The target is the glycine cleavage system H protein from Alphaproteobacteria.

Target sequence: MPEDAANTTGQARDPDGTGRQNGNRTMKFTEEHEWLFAEGDIVTVGITTHAAEQLGDVVFVELPEVGDEVAKDDEIVVIESVKAASDILAPLDGEVVEVNEALTDEPGKVNDDPQGDAWFFKLKVSDMSPMEDYMDEAGYKDFIG

Starting minibinder: SEKEKEELIKELEKAIDQMIEFTERFIEAFEQGEVDEKEVKRFIKIVEKLQEKIFELIKALAQ

Predicted starting complex, target first:
């Protein structure tokens, strides 16, 4: 049985069945409209297109610092838009290993490509088990209607 | 160059509109008693960044 849980949303999109473990790649979504991309022990975090649309024009992003140790549900990113303020909460315990500094200089990138170039930070995570509780893409689409 | 100036004018208009709309949101929150010290500090940072962007666009237009 393939362990491509992220591809389960795409209905087992690796039919070649190479049988090799190519690293664990998992895409999950939170009820706070964050997307989470796990590859190995690294989780990349951003916000969905839905969230970016709800925020409107983003004018300010405050990112954590590389090396910060965070606990699940810590407030670690501040996003300010013309319409609202929002926070990103840490989805898992971990260490911040990379931040997307372009967002502090060009916050509008959050609106331009939220699920691509506008990722916010990457966590190094030792316990991935909370990822199992987050939604896959189909569940998220049902959640937002 | 004329096309570049038209694009700069559009960017300037957008930056000014963003400043106005963001300031209106802050004023509304302030009137509702929803502004604390952290929010004031963020407001100042954001206004400073928008102001810098507006000044740079004006300088570019003045060539």
């Amino acid at each position: 049985m393939p362990e491509d849980a992220a591809n389960t949303t795409g209905q087992a999109r690796d039919p070649d069945g190479t049988g090799r473990q190519n690293g664990n790649r998992t895409m999950k979504f939170t009820e706070e409209h964050e997307w989470l991309f796990a590859e190995g022990d690294i989780v990349t975090v951003g916000i969905t297109t839905h969230a970016a649309e709800q925020l409107g024009d983003v004018v300010f992003v405050e990112l954590p610092e590389v090396g910060d140790e965070v606990a699940k549900d810590d407030e670690i990113v501040v996003i300010e838009s013309v319409k609202a303020a929002s926070d990103i909460l840490a989805p898992l315990d971990g260490e911040v290993v990379e931040v997307n500094e372009a967002l502090t200089d060009e916050p509008g990138k959050v609106n331009d490509d939220p699920q691509g170039d506008a990722w916010f930070f990457k966590l190094k995570v030792s316990d991935m088990s909370p990822m199992e509780d987050y939604m896959d893409e189909a569940g998220y689409k049902d959640f937002i209607g | 160059s004329e096309k570049e100036k038209e694009e700069l004018i559009k960017e300037l208009e957008k930056a000014i509109d963003q400043m106005i709309e963001f300031t209106e949101r802050f004023i509304e929150a302030f009137e509702q008693g929803e502004v604390d010290e952290k929010e004031v500090k963020r407001f100042i940072k954001i206004v400073e960044k928008l102001q810098e962007k507006i000044f740079e666009l004006i300088k570019a237009l003045a060539q």

All structures and binding outcomes described here come from computer prediction, and none has been measured.

## Leucines at 21 and 25

What does Glu21Leu/Arg25Leu do to the binder's first helix? Glu21 rests on the target's Val82. Arg25 forms a salt bridge with target Glu80, hydrogen-bonds to the Ser81 backbone and lies against Lys83 and Ala84.

The variant comes out behind the starting design in the prediction, with no reliable placement on the target. Leucine can make neither of arginine's polar bonds, which may be the cost, though both substitutions could contribute.

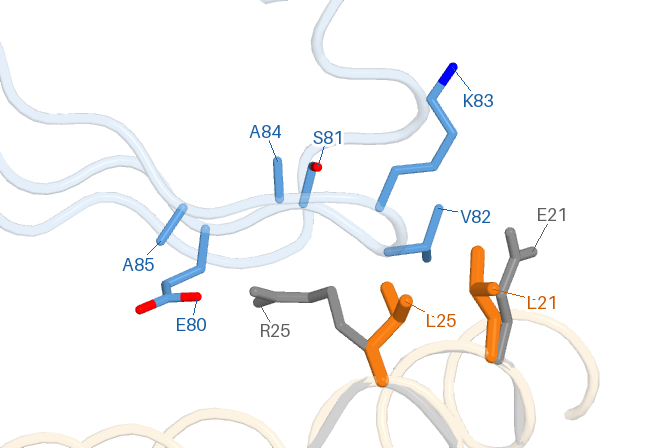
Arg25Leu/Glu21Leu near target residues Glu80 to Ala85, overlaid on the earlier pose, with old side chains gray, new ones orange and target residues blue. Dashes in these pictures mark polar contacts in a single prediction; the text follows the consensus of the predictions, so the two can differ.

## Aromatics at 25 and 45

Can Arg25Phe/Lys45Tyr put rings in place of charges? Arg25 holds the target's Glu80 and the loop after it, while Lys45, on the binder's second helix, leans on target Phe60.

The prediction puts this pair behind and leaves its position uncertain. Losing arginine's bonds is again a plausible cause, but Tyr45 cannot be judged separately.

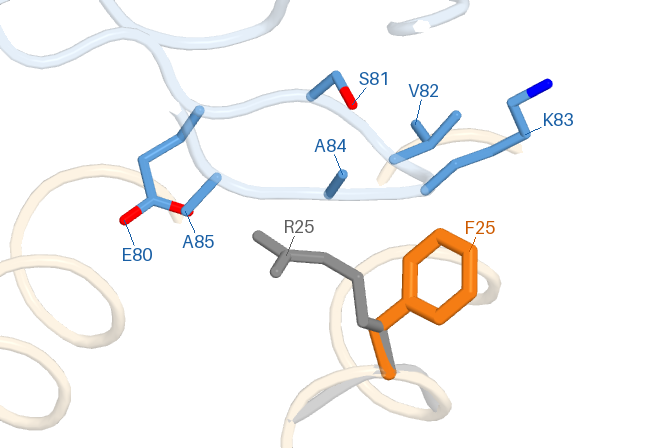
Arg25Phe beside target residues Glu80 to Ala85, overlaid on the earlier pose.

## Proline at 21

How does the binder take Glu21Pro? The glutamate's only partner is target Val82.

This design falls behind in the prediction, without a dependable binding mode. Proline lacks the backbone NH that a helix needs, so it probably distorts the first helix.

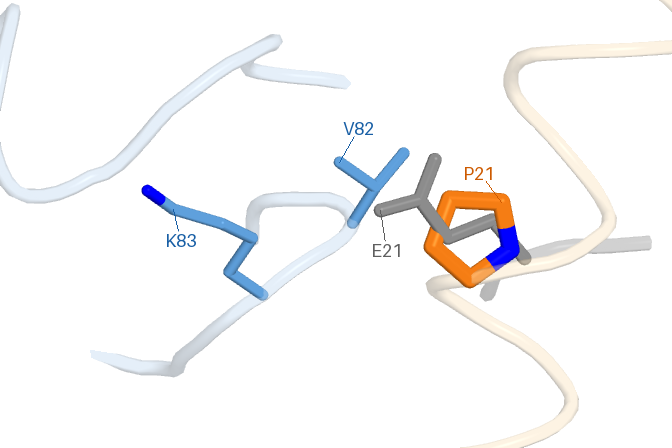
Glu21Pro near target Val82 and Lys83, overlaid on the earlier pose.

## Valines at 25 and 42

What happens with Arg25Val/Arg42Val? Both binder arginines form salt bridges with target Glu80, and Arg42 also touches Phe60 and Val78.

The variant comes out behind, and the prediction cannot place it with confidence. Short, uncharged valines probably leave Glu80 without a partner, and they are poor helix formers too.

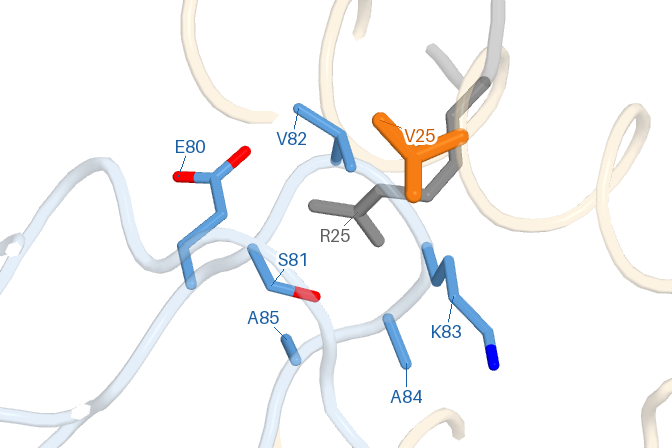
Arg25Val next to target residues Glu80 to Ala85.

## Leucine at 21, tyrosine at 25

Does Glu21Leu/Arg25Tyr suit the target's loop? It replaces the glutamate on target Val82 and the arginine bonded to Glu80 and Ser81.

In the prediction it trails the starting design, with no clear docking position. Tyrosine can donate a hydrogen bond, but it may be a poor stand-in for arginine's charge and flexibility. Leu21 could share the blame.

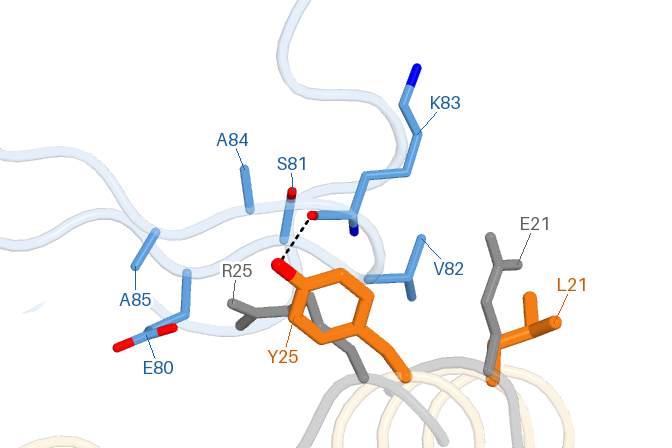
Arg25Tyr/Glu21Leu alongside target residues Glu80 to Ala85.

## Leucine at 18, lysine at 42

What about Gln18Leu/Arg42Lys? Gln18 sits against the target's Val59 and Val82, and Arg42 spans Phe60, Val78 and Glu80.

The pair lands behind in the prediction, and no trustworthy complex emerges. Lysine keeps the positive charge, so arginine's shape or glutamine's polar tip may be what is missed.

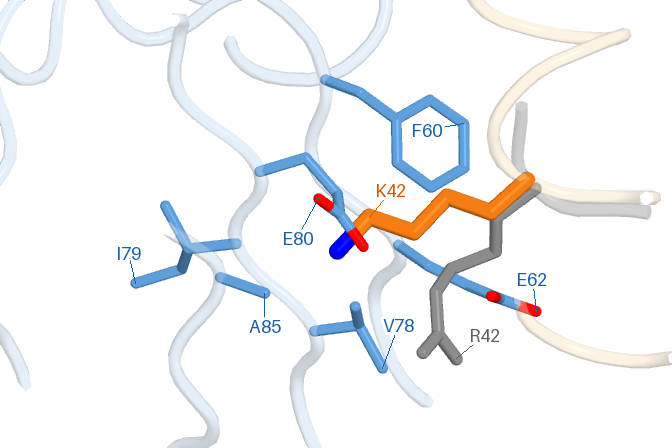
Arg42Lys near target Phe60, Val78 and Glu80, overlaid on the earlier pose.

## Phenylalanine at 49

Is there a place for Lys49Phe? The binder's lysine hydrogen-bonds to the backbone of target Thr104.

The substitution comes out behind in the prediction, its placement unresolved. That bond is necessarily gone, and the ring apparently finds no good seat in these surroundings.

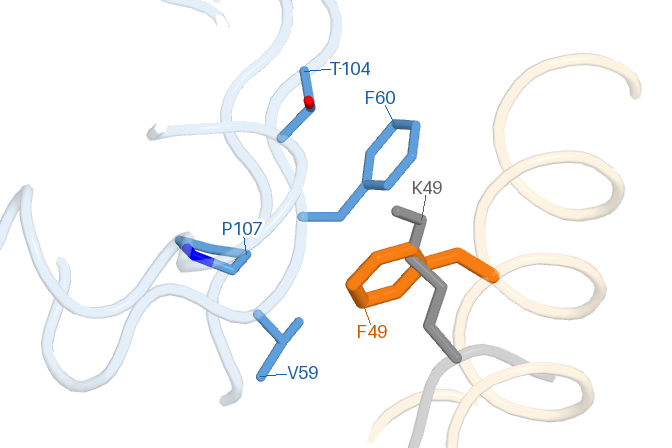
Lys49Phe with target Val59, Phe60, Thr104 and Pro107.

## Valine at 46, phenylalanine at 49

How does Ile46Val/Lys49Phe fare? Ile46 contacts the target's Val59, Phe60 and Glu80, one helical turn from the lysine that reaches Thr104.

This pair comes out far ahead in the prediction and becomes the running best. Val46 keeps Phe60 and Glu80, while Phe49 settles against target Phe60 and Pro107. Binder Arg25 gains a hydrogen bond to the Ala84 backbone, Phe22 shifts from Val59 to Glu80, and Arg42 leaves Phe60.

Since Phe49 alone fell behind, Val46 is needed for this gain, perhaps because its smaller size lets the helix sit where the ring fits. Valine was not tried alone.

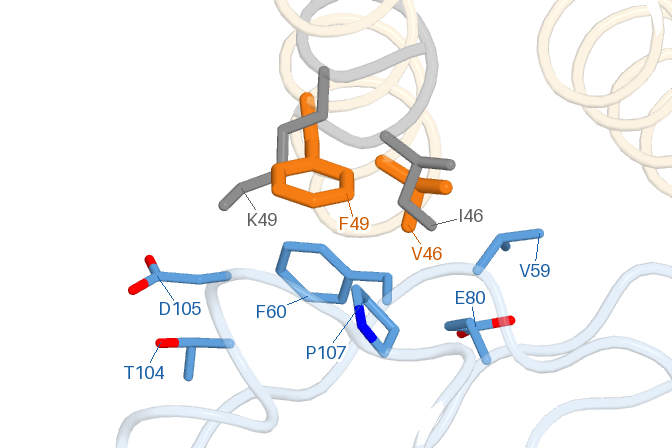
Ile46Val/Lys49Phe among target Val59, Phe60, Glu80 and Pro107.

## Leucine at 18, aspartate at 21

What does Gln18Leu/Glu21Asp bring? In the running best, both binder residues touch target Val82, and Gln18 also touches Val59.

The prediction places the variant behind. Asp21 stays on Val82, but Leu18 now lies against Val59 and Asp57, and binder Lys45 loses Phe60. A greasy leucine may suit the charged Asp57 poorly, and aspartate is less comfortable in a helix than glutamate.

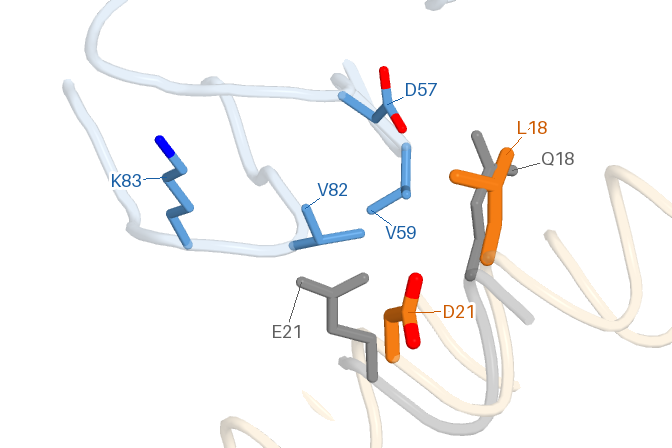
Gln18Leu/Glu21Asp beside target Asp57, Val59 and Val82.

## Methionine at 42

What changes with Arg42Met? The arginine currently touches target Val78 and forms salt bridges with Glu80 and Asp87.

Methionine comes out ahead in the prediction and joins the running best. It gives up the salt bridges and lies against target Phe60 and Glu80, while binder Phe22 loses its Glu80 contact. A flexible, nonpolar chain on the Phe60 ring seems worth more here than charge pairs, which water can weaken.

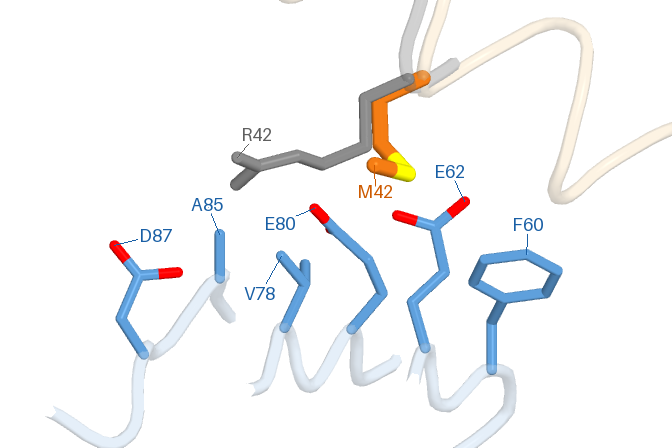
Arg42Met near target Phe60, Val78, Glu80 and Asp87.

## Tyrosine at 22, isoleucine at 50

How do the modest changes of Phe22Tyr/Leu50Ile play out? Both binder residues rest on target Val59.

The prediction moves this design ahead, making it the running best. Ile50 stays on Val59, while Tyr22 lies against target Glu80 and hydrogen-bonds to it. The hydroxyl may replace the polar partner Glu80 lost with Arg42, although this trial cannot divide the credit between the substitutions.

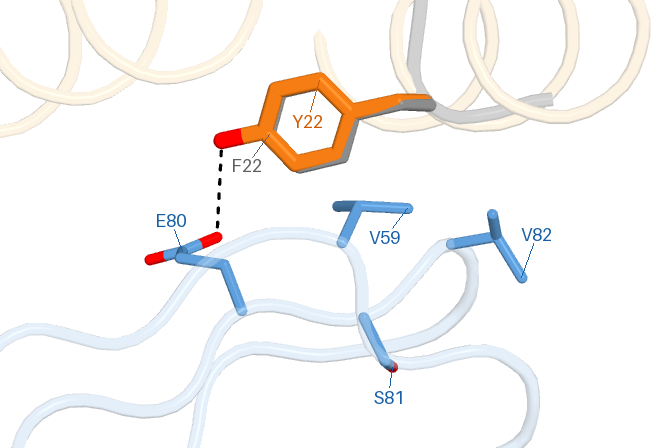
Phe22Tyr with target Val59, Glu80, Ser81 and Val82.

## Asparagine at 49

Can position 49 turn small and polar through Phe49Asn? The ring lies against the target's Phe60 and Pro107.

Asparagine comes out behind in the prediction. It still touches Phe60 but no longer reaches Pro107, suggesting that this patch wants a broad nonpolar surface.

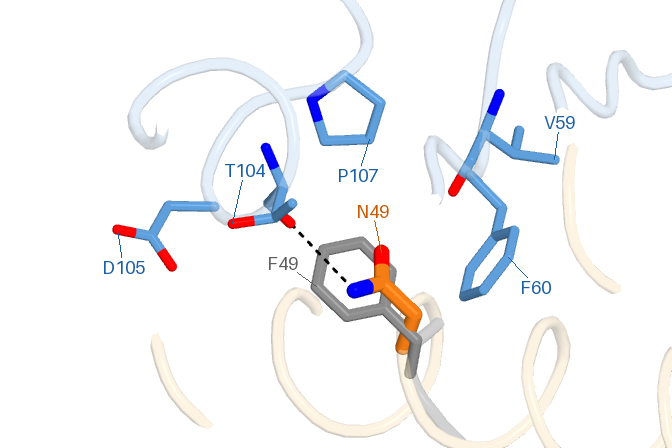
Phe49Asn near target Phe60 and Pro107.

## Histidines at 14 and 25

What is the effect of Lys14His/Arg25His? Lys14 only grazes target Asp57, whereas Arg25 bonds to Glu80 and the backbones of Ser81 and Ala84.

The prediction leaves the pair behind the running best. His14 gains a hydrogen bond to Asp57, and His25 makes one to the Val82 backbone while touching Lys83. Binder Lys38 also picks up a salt bridge with target Glu75. These gains probably cannot repay the loss of arginine's network.

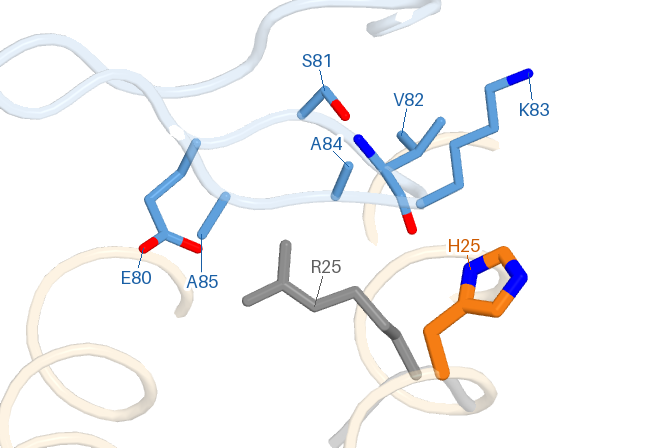
Arg25His against target residues Glu80 to Ala85.

## Tyrosine at 49

What does the extra hydroxyl of Phe49Tyr do? The plain ring covers target Phe60 and Pro107.

Tyrosine finishes behind in the prediction. It keeps both contacts and adds hydrogen bonds to the backbones of target Thr104 and Asp105, but binder Gln18 loses a hydrogen bond to Asp57. Accommodating the hydroxyl may shift the binder, though the contacts do not fully explain the result.

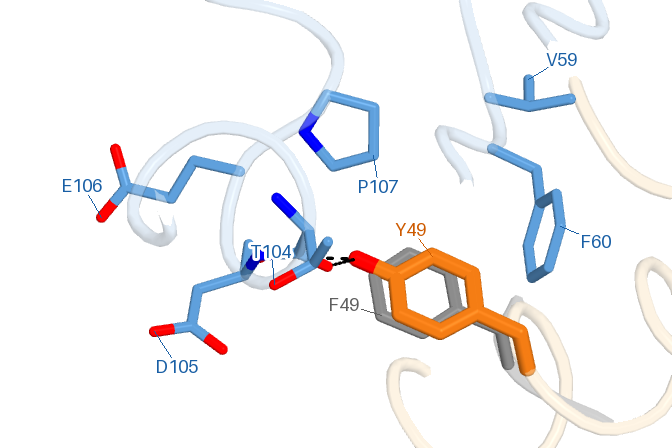
Phe49Tyr with target Phe60, Thr104, Asp105 and Pro107.

## Glutamines at 50 and 53

How does the second helix respond to Ile50Gln/Lys53Gln? Ile50 touches target Val59, and Lys53 has no lasting partner on the target.

The prediction is about level, so the running best stays. Gln50 only brushes Val59, and Gln53 just reaches target Asp105. Both positions seem peripheral, unless their effects cancel.

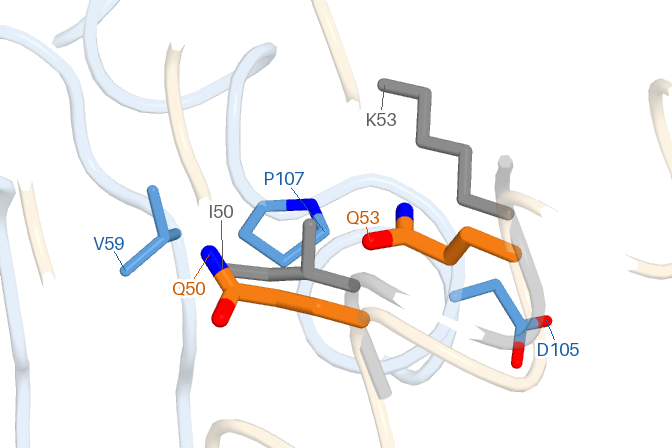
Ile50Gln/Lys53Gln near target Val59, Asp105 and Pro107.

## Serine at 21

Does Glu21Ser make a difference? The binder's glutamate lies against target Val82.

The two designs come out roughly even in the prediction, and Glu21 is kept. Serine also touches Val82, so neither length nor charge appears essential here.

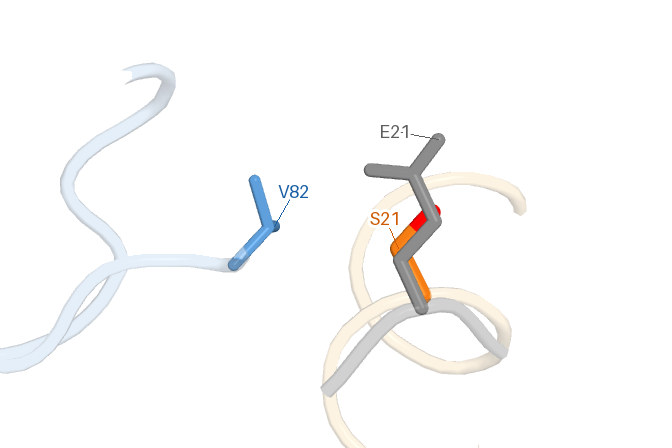
Glu21Ser next to target Val82.

## Phenylalanine at 22, proline at 45

Where does Tyr22Phe/Lys45Pro lead? Tyr22 hydrogen-bonds to target Glu80, while Lys45 touches Phe60 and now forms a salt bridge with Glu62.

The variant drops far behind in the prediction. Phe22 scarcely reaches Glu80, and Pro45 keeps Phe60 without the salt bridge. Binder Met42 also loses Glu80, and Gln18 its bond to Asp57. Phe22 served in earlier running bests, so a proline-distorted helix may explain much of the drop, but the two effects are not separated.

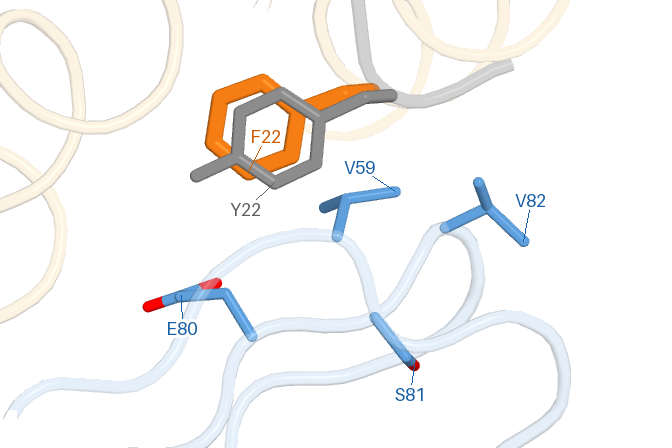
Tyr22Phe beside target Val59, Glu80, Ser81 and Val82.

## Phenylalanine at 25, alanine at 42

What follows from Arg25Phe/Met42Ala? Arg25 bonds to the target's Glu80, Ser81 and Ala84, and Met42 covers Phe60 and Glu80.

This pair comes out far behind in the prediction. Phe25 lies along target Val82, Lys83 and Ala84 without polar bonds, and Ala42 has lost Phe60 and hardly meets Glu80. Binder Glu21 also ends up near the like-charged Asp57, which loses its bond with Gln18. Weakening two contacts around Glu80 at once is the likely cost.

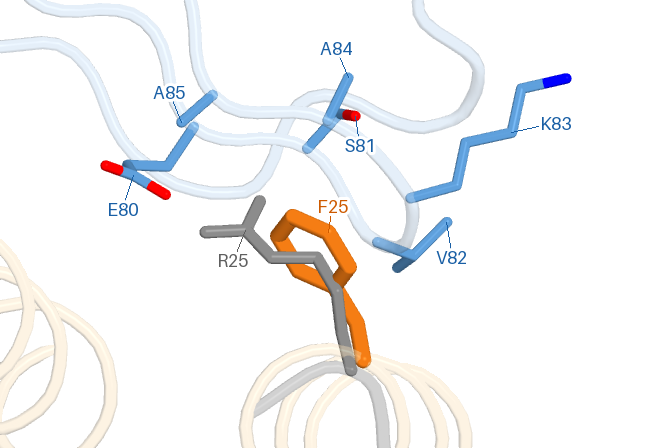
Arg25Phe along target residues Glu80 to Ala85.

## Methionine at 22

Can Tyr22Met fill the tyrosine's role? The binder's ring rests on target Glu80 and donates a hydrogen bond to it.

The prediction puts methionine far behind. It touches target Val59, Ser81 and Val82 instead of Glu80. Binder Gln18 loses Asp57 and Val82, and Arg25 loses Lys83. This lone substitution suggests that tyrosine's ring and hydroxyl help position the whole first helix.

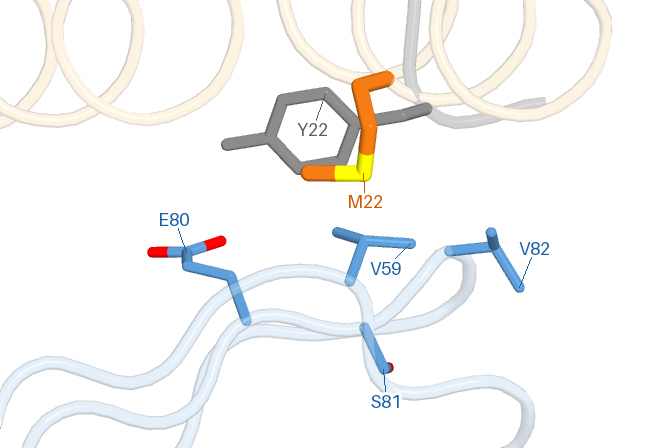
Tyr22Met among target Val59, Glu80, Ser81 and Val82.

## What the target wants

The best design overall carries Phe22Tyr/Arg42Met/Ile46Val/Lys49Phe/Leu50Ile. It comes out far ahead of the start in the prediction, with a confidently modelled interface.

Final sequence: SEKEKEELIKELEKAIDQMIEYTERFIEAFEQGEVDEKEVKMFIKVVEFIQEKIFELIKALAQ

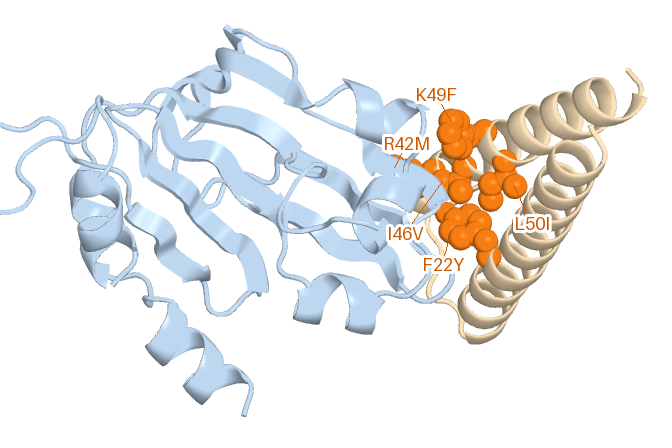
The final complex, with the target pale blue, the binder pale orange and side chains that differ from the start as orange spheres.

The predictions favor polar partners for the target's Glu80 and its neighboring loop. Binder Tyr22 supplies a hydrogen bond, and Arg25 supplies a salt bridge and backbone bonds. Every design lacking Arg25 fell behind, although each had a second substitution. Nearby, binder Gln18 offers a polar tip to target Asp57.

Around target Phe60, the predictions favor well-fitted nonpolar side chains: a flexible methionine at binder position 42, a compact valine at 46 and, together with that valine, a phenylalanine at 49 reaching Pro107. Binder Lys45 borders this patch and pairs with target Glu62. Positions 21, 50 and 53 appear more forgiving.

The predictions disfavor proline within the helices, stripping Glu80 of its polar partners, and asparagine or tyrosine in place of Phe49, even where the new side chain adds hydrogen bonds.